# Trying changes on a small binder for a Ralstonia acetyltransferase

A tryptophan stands out on this target. It sits in a strand whose backbone is open to pairing, its broad aromatic side chain offers a large greasy surface, and a binder can use both at once. The target is an acetyltransferase protein from Ralstonia, and the sequence shown may be one domain of it. The binder is a 72-residue miniprotein. The structures and binding effects below are all computed estimates, not measurements, and only experiments could confirm them.

Target sequence: MTGLRRFVPVQAAHKAVLWGVFVDPAHRRGGVGRRLLDAAIGHARSARVLQIQLCVNTENPRAQALYRSVGFEVFGVEPRALCVGGRFYDEAHMVLRLDAGDGAVVSVG

Starting binder: SNPVEIFAFEYDDDDKGREKMKVFIRDGNRYFRIDEDGNVEEISKKEFRREMREIRKEIPEMIDEIYRRAMQ

The predicted pose of the binder on its target:
């Protein structure tokens, strides 16, 4: 095998990635989005994930607000992270740390 | 089996004025859907891919990158 390398997944096994698509909803009612994200975060804790990361367009403050409501915090802004139709967009990088505020990994039986 | 991936989609329901939110988890070769009450239900890879295709229809401008990632 010439020139091909593999990254070892175990070095990132403690991390999860959230892939989100949020269209600017008119209003949030009942907290369904938060409830579903809380459940997904709970699964990640049970799978021994120690942090979850995501990127979100800086022009989408409602998605950022939802992510903040479940505990994500911005740790960086990537300038010109996307180019769509000749227009550049910045992305906020956010992290939720599962090992810093709650202590041990929660087991779900 | 790693990393754990969460796919979250939020968009307005058509003329009903309600948001739709769908969340899925890929954990290795296992797939899950989170229902409206927050319960996690294991689903097949085929069902996950079917769900992604249906969501793509609801959000025509859904980011191709996210769709391609989900369908890998």
């Amino acid at each position: 095998m010439t020139g091909l390398r593999r990254f070892v997944p175990v070095q990132a096994a403690h991390k999860a990635v959230l892939w989100g698509v949020f269209v600017d909803p008119a209003h949030r009612r009942g907290g369904v989005g938060r409830r579903l994200l809380d459940a997904a975060i709970g699964h990640a804790r049970s799978a021994r994930v120690l942090q979850i990361q995501l990127c979100v367009n800086t022009e989408n403050p409602r998605a950022q607000a939802l992510y903040r409501s479940v505990g994500f915090e911005v740790f960086g802004v990537e300038p010109r992270a996307l180019c769509v139709g000749g227009r550049f967009y910045d992305e906020a990088h956010m992290v939720l740390r599962l090992d810093a505020g709650d202590g041990a990994v929660v087991s779900v039986g | 089996s790693n990393p754990v991936e969460i796919f979250a989609f939020e968009y307005d329901d058509d003329d009903k004025g309600r948001e739709k939110m769908k969340v899925f988890i890929r954990d290795g070769n296992r797939y899950f859907r989170i229902d409206e009450d927050g319960n996690v239900e294991e689903i097949s890879k085929k069902e996950f891919r079917r769900e992604m295709r249906e969501i793509r229809k609801e959000i025509p401008e859904m980011i191709d990158e996210i769709y391609r990632r989900a369908m890998q």

The tryptophan is the target's Trp19. In the starting model, the binder's first strand lines up beside it, with the backbones of Ile6 and Ala8 hydrogen-bonding to the target's strand. The binder's second and third strands cover a target helix that carries Leu36, Ala40 and His43. Each candidate below is compared with the running best, which at first is the starting binder.

## Arg69Leu

As far as binding the target goes, Arg69Leu is predicted to be neutral, so the running best stays as it is. Position 69 is on the binder's second helix, where Arg69 packs against the target's Trp19. Leu69 does the same. Trp19 probably accepts either side chain because both can lay carbon atoms against its ring.

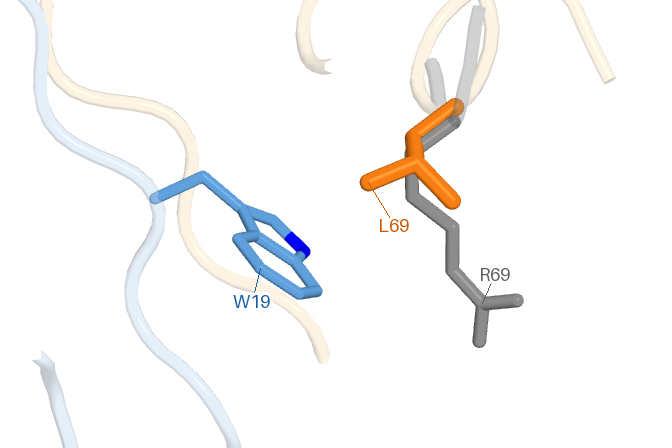
Close-up of Arg69Leu beside the target's Trp19, with the old side chain in gray, the new one in orange and the target residue in blue. Dashes in these pictures mark polar contacts in a single prediction; some don't hold up in repeat predictions, and the text doesn't count them.

## Phe32Ser

The predicted effect of Phe32Ser on binding is detrimental, and the change is dropped. Phe32, on the binder's third strand, packs against the target's His43, while Ser32 makes no lasting contact. The hydrogen bond from the binder's Asp27 to His43 disappears too. Serine is likely too small and too polar to replace the aromatic ring.

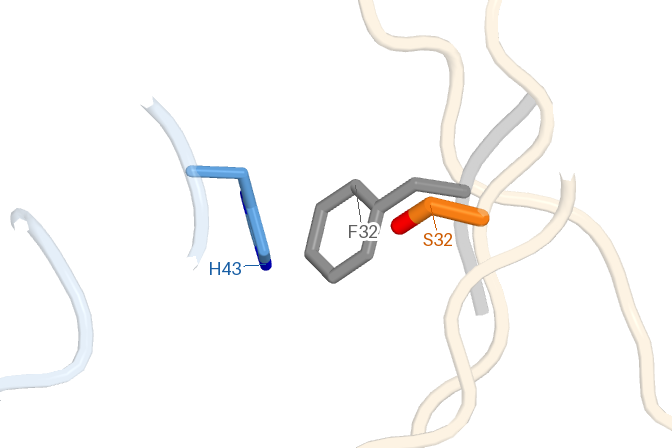
Close-up of Phe32Ser near the target's His43.

## Tyr11Ile

With Tyr11Ile, this binder is predicted to grip the target worse, so Tyr11 stays. It lies toward the end of the binder's first strand and packs against the target's Val23. Ile11 loses that contact, and the neighboring Glu10 loses its backbone pairing with Val23. Isoleucine is greasy as well, so the shorter reach of its side chain is the likelier problem.

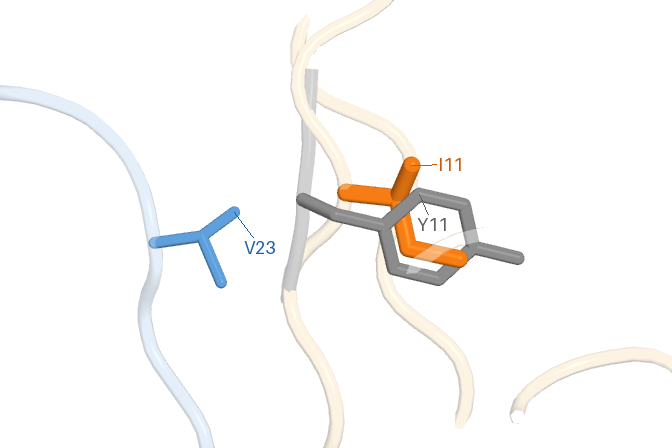
Close-up of Tyr11Ile near the target's Val23.

## Ile63Tyr

The binder bearing Ile63Tyr is predicted to engage the target more tightly than the running best does, and it becomes the new running best. Position 63 is in a loop, where Ile63 touches nothing on the target. Tyr63 packs against the target's Val21, perhaps because its larger side chain reaches farther. Nearby, the binder's Pro60 now meets Val23 and its Met62 meets Val84.

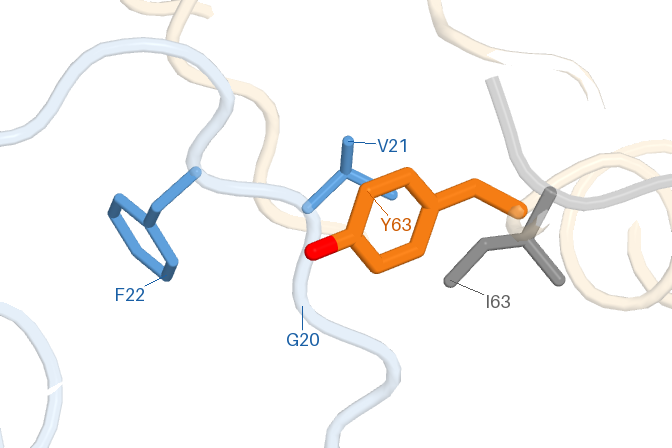
Close-up of Ile63Tyr with the target's Gly20, Val21 and Phe22.

## Ile6Pro and Ile25Tyr

As far as binding the target goes, Ile6Pro and Ile25Tyr together are predicted to be strongly detrimental, and neither is kept. Ile6 sits mid-strand, its backbone bonded to the target's Val17 and Trp19 and its side chain against Leu18, Ala40 and Ile52. Ile25, on the second strand, covers Ala40 and His43. The model finds no reliable placement for the changed binder, so there are no new contacts to read. Proline generally disrupts strand pairing, which may contribute, but the two changes can't be separated.

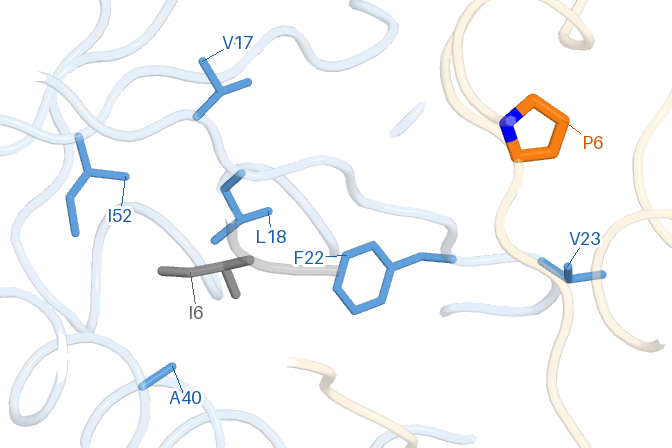
Close-up of Ile6Pro, laid onto the earlier design's pose, near the target's Val17, Leu18, Phe22, Val23, Ala40 and Ile52.

## Phe32Asn

The effect of Phe32Asn on binding is expected to be detrimental, so Phe32 remains. This is the third-strand position facing the target's His43 again. Asn32 only grazes that histidine, and the hydrogen bond from the binder's Asp27 to His43 is lost, as it is with serine. A small polar side chain again seems a poor stand-in for the ring.

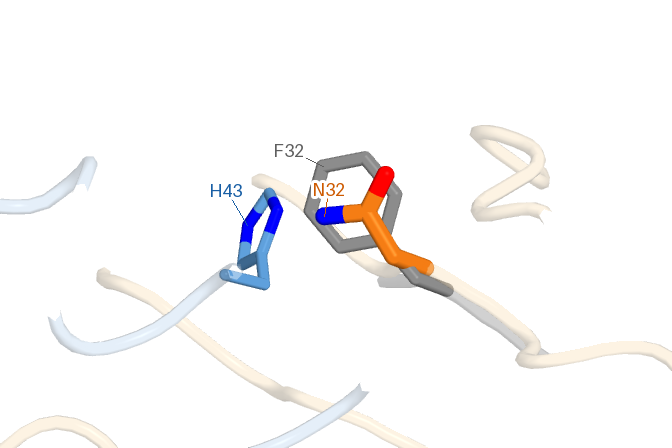
Close-up of Phe32Asn near the target's His43.

## Ile25Ser

With Ile25Ser, this binder is predicted to grip the target far worse, and the change is rejected. Ile25 packs against the target's Ala40 and His43. Ser25 stays near His43 and even hydrogen-bonds to it, but leaves Ala40 uncovered, and the binder's Asp27 loses its own bond to His43. The new polar contact apparently doesn't make up for the lost greasy surface.

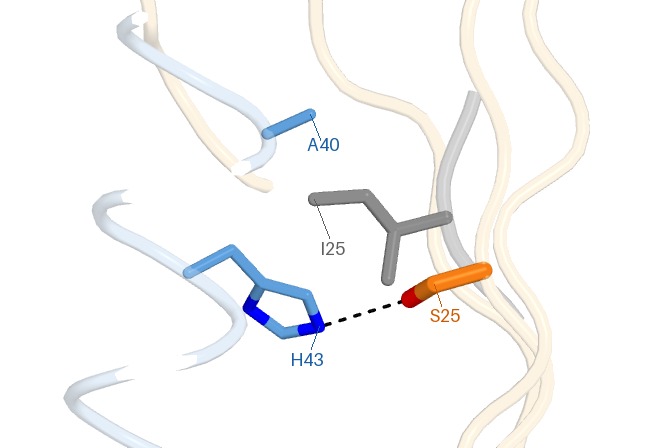
Close-up of Ile25Ser near the target's Ala40 and His43.

## Ile34Val

The binder bearing Ile34Val is predicted to engage the target more tightly than the running best does, and it takes over as the running best. Ile34, on the third strand, touches the target's Leu36, Ala39 and Ala40. The slightly smaller Val34 keeps only Leu36. Elsewhere, the binder's Arg26 now packs against the target's Arg6. Fewer contacts at the changed position don't explain a gain, so the reason stays open.

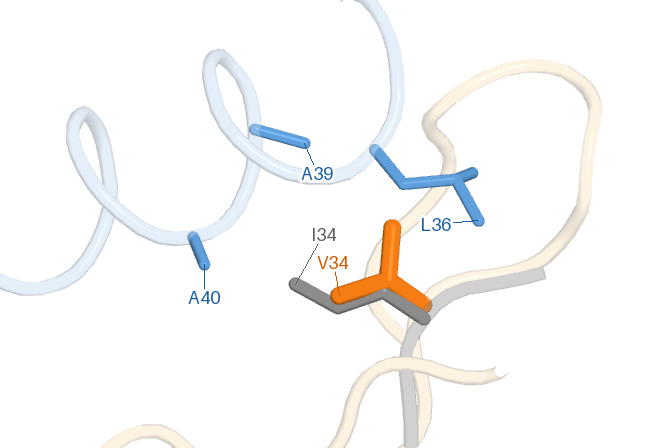
Close-up of Ile34Val near the target's Leu36, Ala39 and Ala40.

## Asp12Trp and Asp27Tyr

As far as binding the target goes, the pair Asp12Trp and Asp27Tyr is predicted to be detrimental, and both are dropped. Asp12, at the end of the first strand, lies near the target's Asp24, a like charge. Trp12 packs against His27 instead. Asp27, on the second strand, hydrogen-bonds to His43, whereas Tyr27 packs against Ala47. Losing the bond to His43 may outweigh the new contacts, though the pair doesn't show which change does the harm.

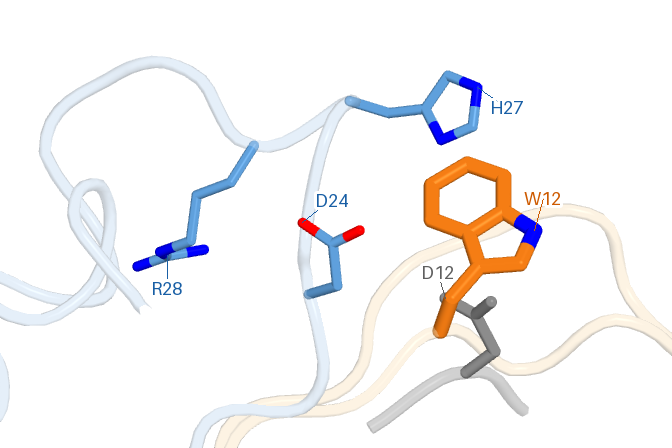
Close-up of Asp12Trp with the target's Asp24, His27 and Arg28.

## Ile6Thr and Arg69Gly

The combined effect of Ile6Thr and Arg69Gly on binding is predicted to be severely detrimental, so neither goes forward. Ile6 packs against the target's Leu18 and Ala40 from mid-strand, and Arg69 covers Trp19 from the second helix. With both changed, the model no longer places the binder with confidence. Each change removes greasy contact surface, a plausible cause, but the blame can't be divided.

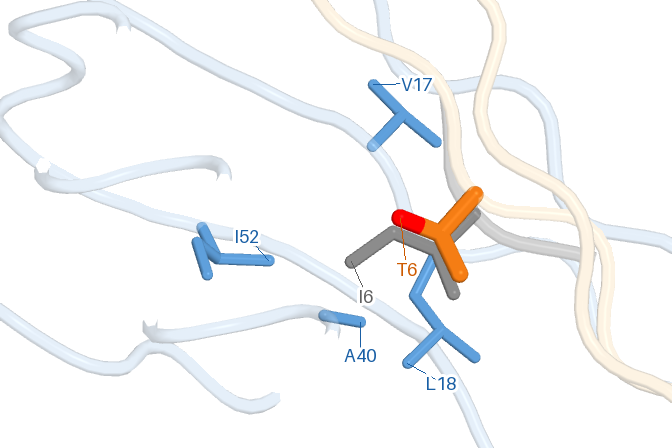
Close-up of Ile6Thr near the target's Val17, Leu18, Ala40 and Ile52.

## Glu19Gly and Lys57Arg

With Glu19Gly and Lys57Arg, this binder is predicted to grip the target better, and both changes pass into the running best. Glu19, on the second strand, only brushes the target's Arg29, and Gly19 only brushes His27. Position 57, on the first helix, touches nothing on the target before or after. The contacts don't explain the gain, nor do they show which change brings it.

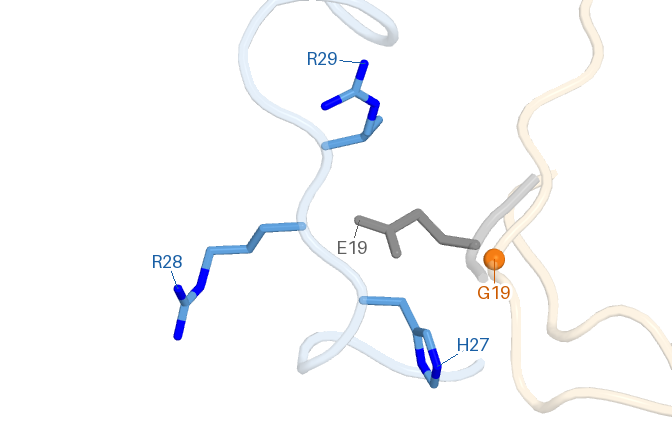
Close-up of Glu19Gly near the target's His27, Arg28 and Arg29.

## Glu36Arg and Ile66Leu

The binder bearing Glu36Arg and Ile66Leu is predicted to engage the target less tightly than the running best does, and both are set aside. The backbone of residue 36, in a loop, hydrogen-bonds to the target's Arg35 with either side chain. Leu66, on the second helix, packs against Trp19 and Val21 just as Ile66 does. The contacts stay the same, so they don't account for the loss. Placing an arginine beside Arg35 might cost something through like charge.

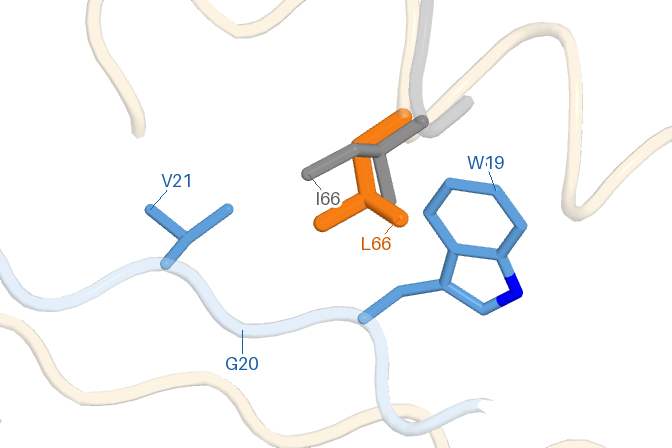
Close-up of Ile66Leu near the target's Trp19, Gly20 and Val21.

## Phe32Leu

As far as binding the target goes, Phe32Leu is predicted to be about neutral, and the running best keeps Phe32. Leu32 still packs against the target's His43, unlike serine or asparagine at this position. Greasy bulk, rather than an aromatic ring as such, may be what matters here.

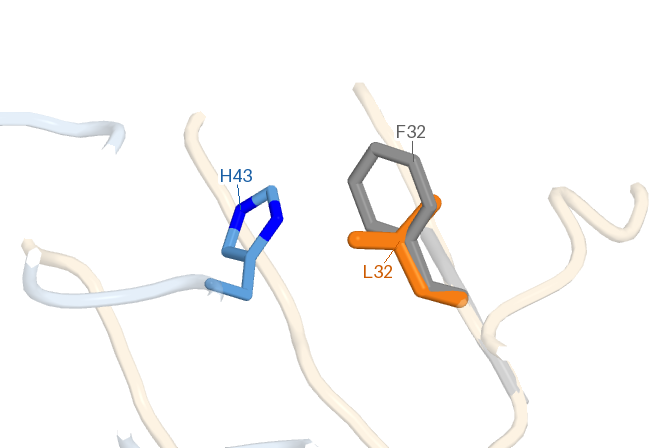
Close-up of Phe32Leu near the target's His43.

## Asp12Asn

The effect of Asp12Asn on binding is predicted to be neutral, and Asp12 stays. At the end of the first strand, Asp12 just brushes the target's Asp24. Asn12, which has no charge, packs against Pro25, and its side chain hydrogen-bonds to the backbone of Ala26. These new contacts bring no predicted gain, and the model doesn't show why.

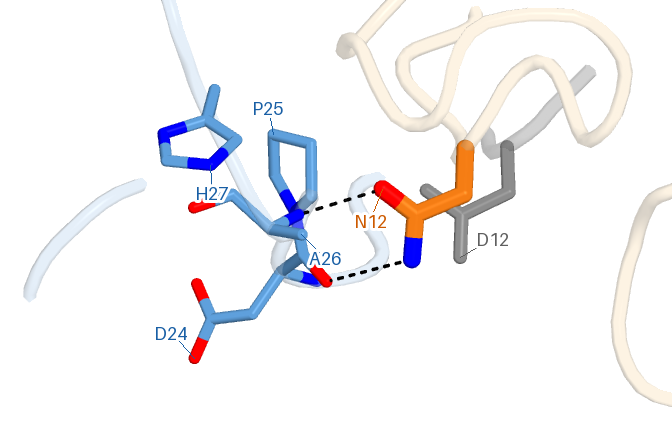
Close-up of Asp12Asn near the target's Asp24, Pro25, Ala26 and His27.

## Arg26Asp and Phe32Tyr

With Arg26Asp and Phe32Tyr, this binder is predicted to grip the target worse, so neither is adopted. Arg26, on the second strand, packs against the target's Arg6 despite the like charge. Asp26 has the opposite charge yet makes no lasting contact. Tyr32 still packs against His43. The lost contact at position 26 is the visible difference, but the pair leaves its share uncertain.

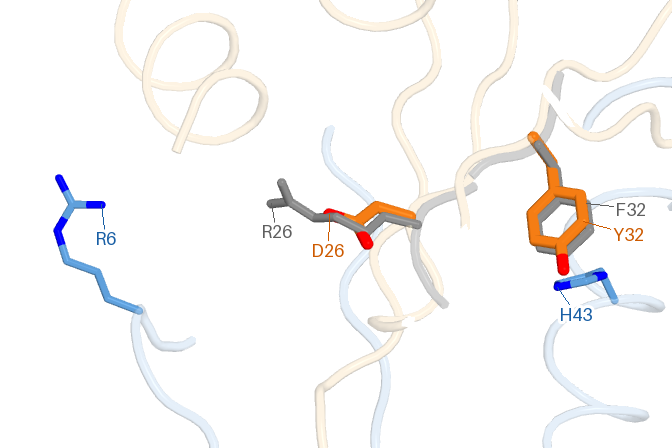
Close-up of Phe32Tyr and Arg26Asp with the target's Arg6 and His43.

## Ile66Lys

The binder bearing Ile66Lys is predicted to engage the target less tightly than the running best does, and Ile66 is retained. On the second helix, Ile66 packs against the target's Trp19 and Val21. Lys66 gives up both and hydrogen-bonds to the backbone of Gly20 and Cys55. A charged side chain probably suits this greasy patch poorly, even with new hydrogen bonds.

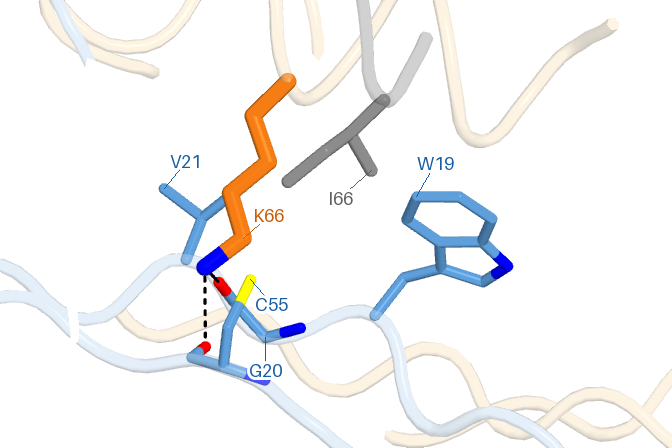
Close-up of Ile66Lys near the target's Trp19, Gly20, Val21 and Cys55.

## Arg26Tyr

As far as binding the target goes, Arg26Tyr is predicted to be detrimental, and Arg26 stays. Tyr26 loses the packing against the target's Arg6, and the binder's Asp27 loses its hydrogen bond to His43. Bulk alone evidently doesn't replace the arginine in this model, and those two losses may explain the result.

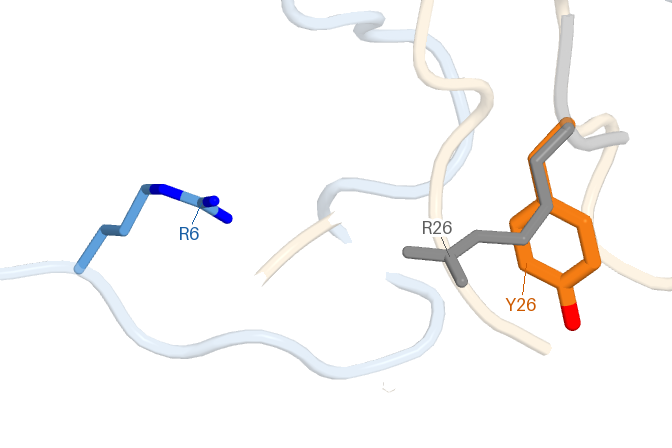
Close-up of Arg26Tyr near the target's Arg6.

## The overall best

The best design is the one that carries Ile63Tyr, Ile34Val, Glu19Gly and Lys57Arg. It is predicted to bind far better than the starting binder, with a confidently modelled interface.

Final binder: SNPVEIFAFEYDDDDKGRGKMKVFIRDGNRYFRVDEDGNVEEISKKEFRREMREIRREIPEMYDEIYRRAMQ

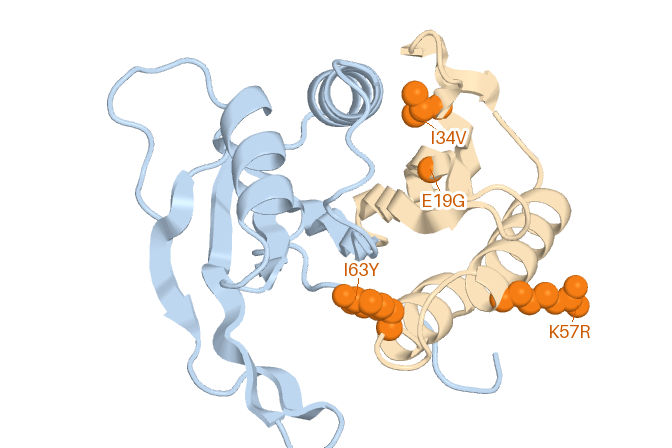
The whole final complex, with the target in pale blue, the binder in pale orange and the side chains that differ from the start as orange spheres.

## What this target wants from a binder

The predictions favor a binder strand paired with the target's Ala16 to Val23 strand, with greasy side chains on both sides of it. Ile6 is central to that pairing, and both candidates that change it fail badly, though each carries a second change. Tyr11 extends the contact to Val23, where isoleucine falls short. Around Trp19 and Val21, position 66 favors a greasy side chain over lysine, position 63 gains from tyrosine, and position 69 accepts arginine or leucine.

Over the target's helix, position 25 needs greasy cover for Ala40 and His43, and serine is costly there. Position 32 accepts phenylalanine or leucine against His43 but not serine or asparagine; tyrosine is tested only in a pair. Valine is favored at position 34. Asp27 is worth keeping for its hydrogen bond to His43, although its replacement is also tested only in a pair. Arg26 does better than tyrosine beside Arg6.

The main thing to avoid is trading greasy contact for small or charged side chains at the center, even when they form new hydrogen bonds. The rim is harder to read: Asp12 can become asparagine at no predicted cost, and the gain from Glu19Gly with Lys57Arg has no visible cause.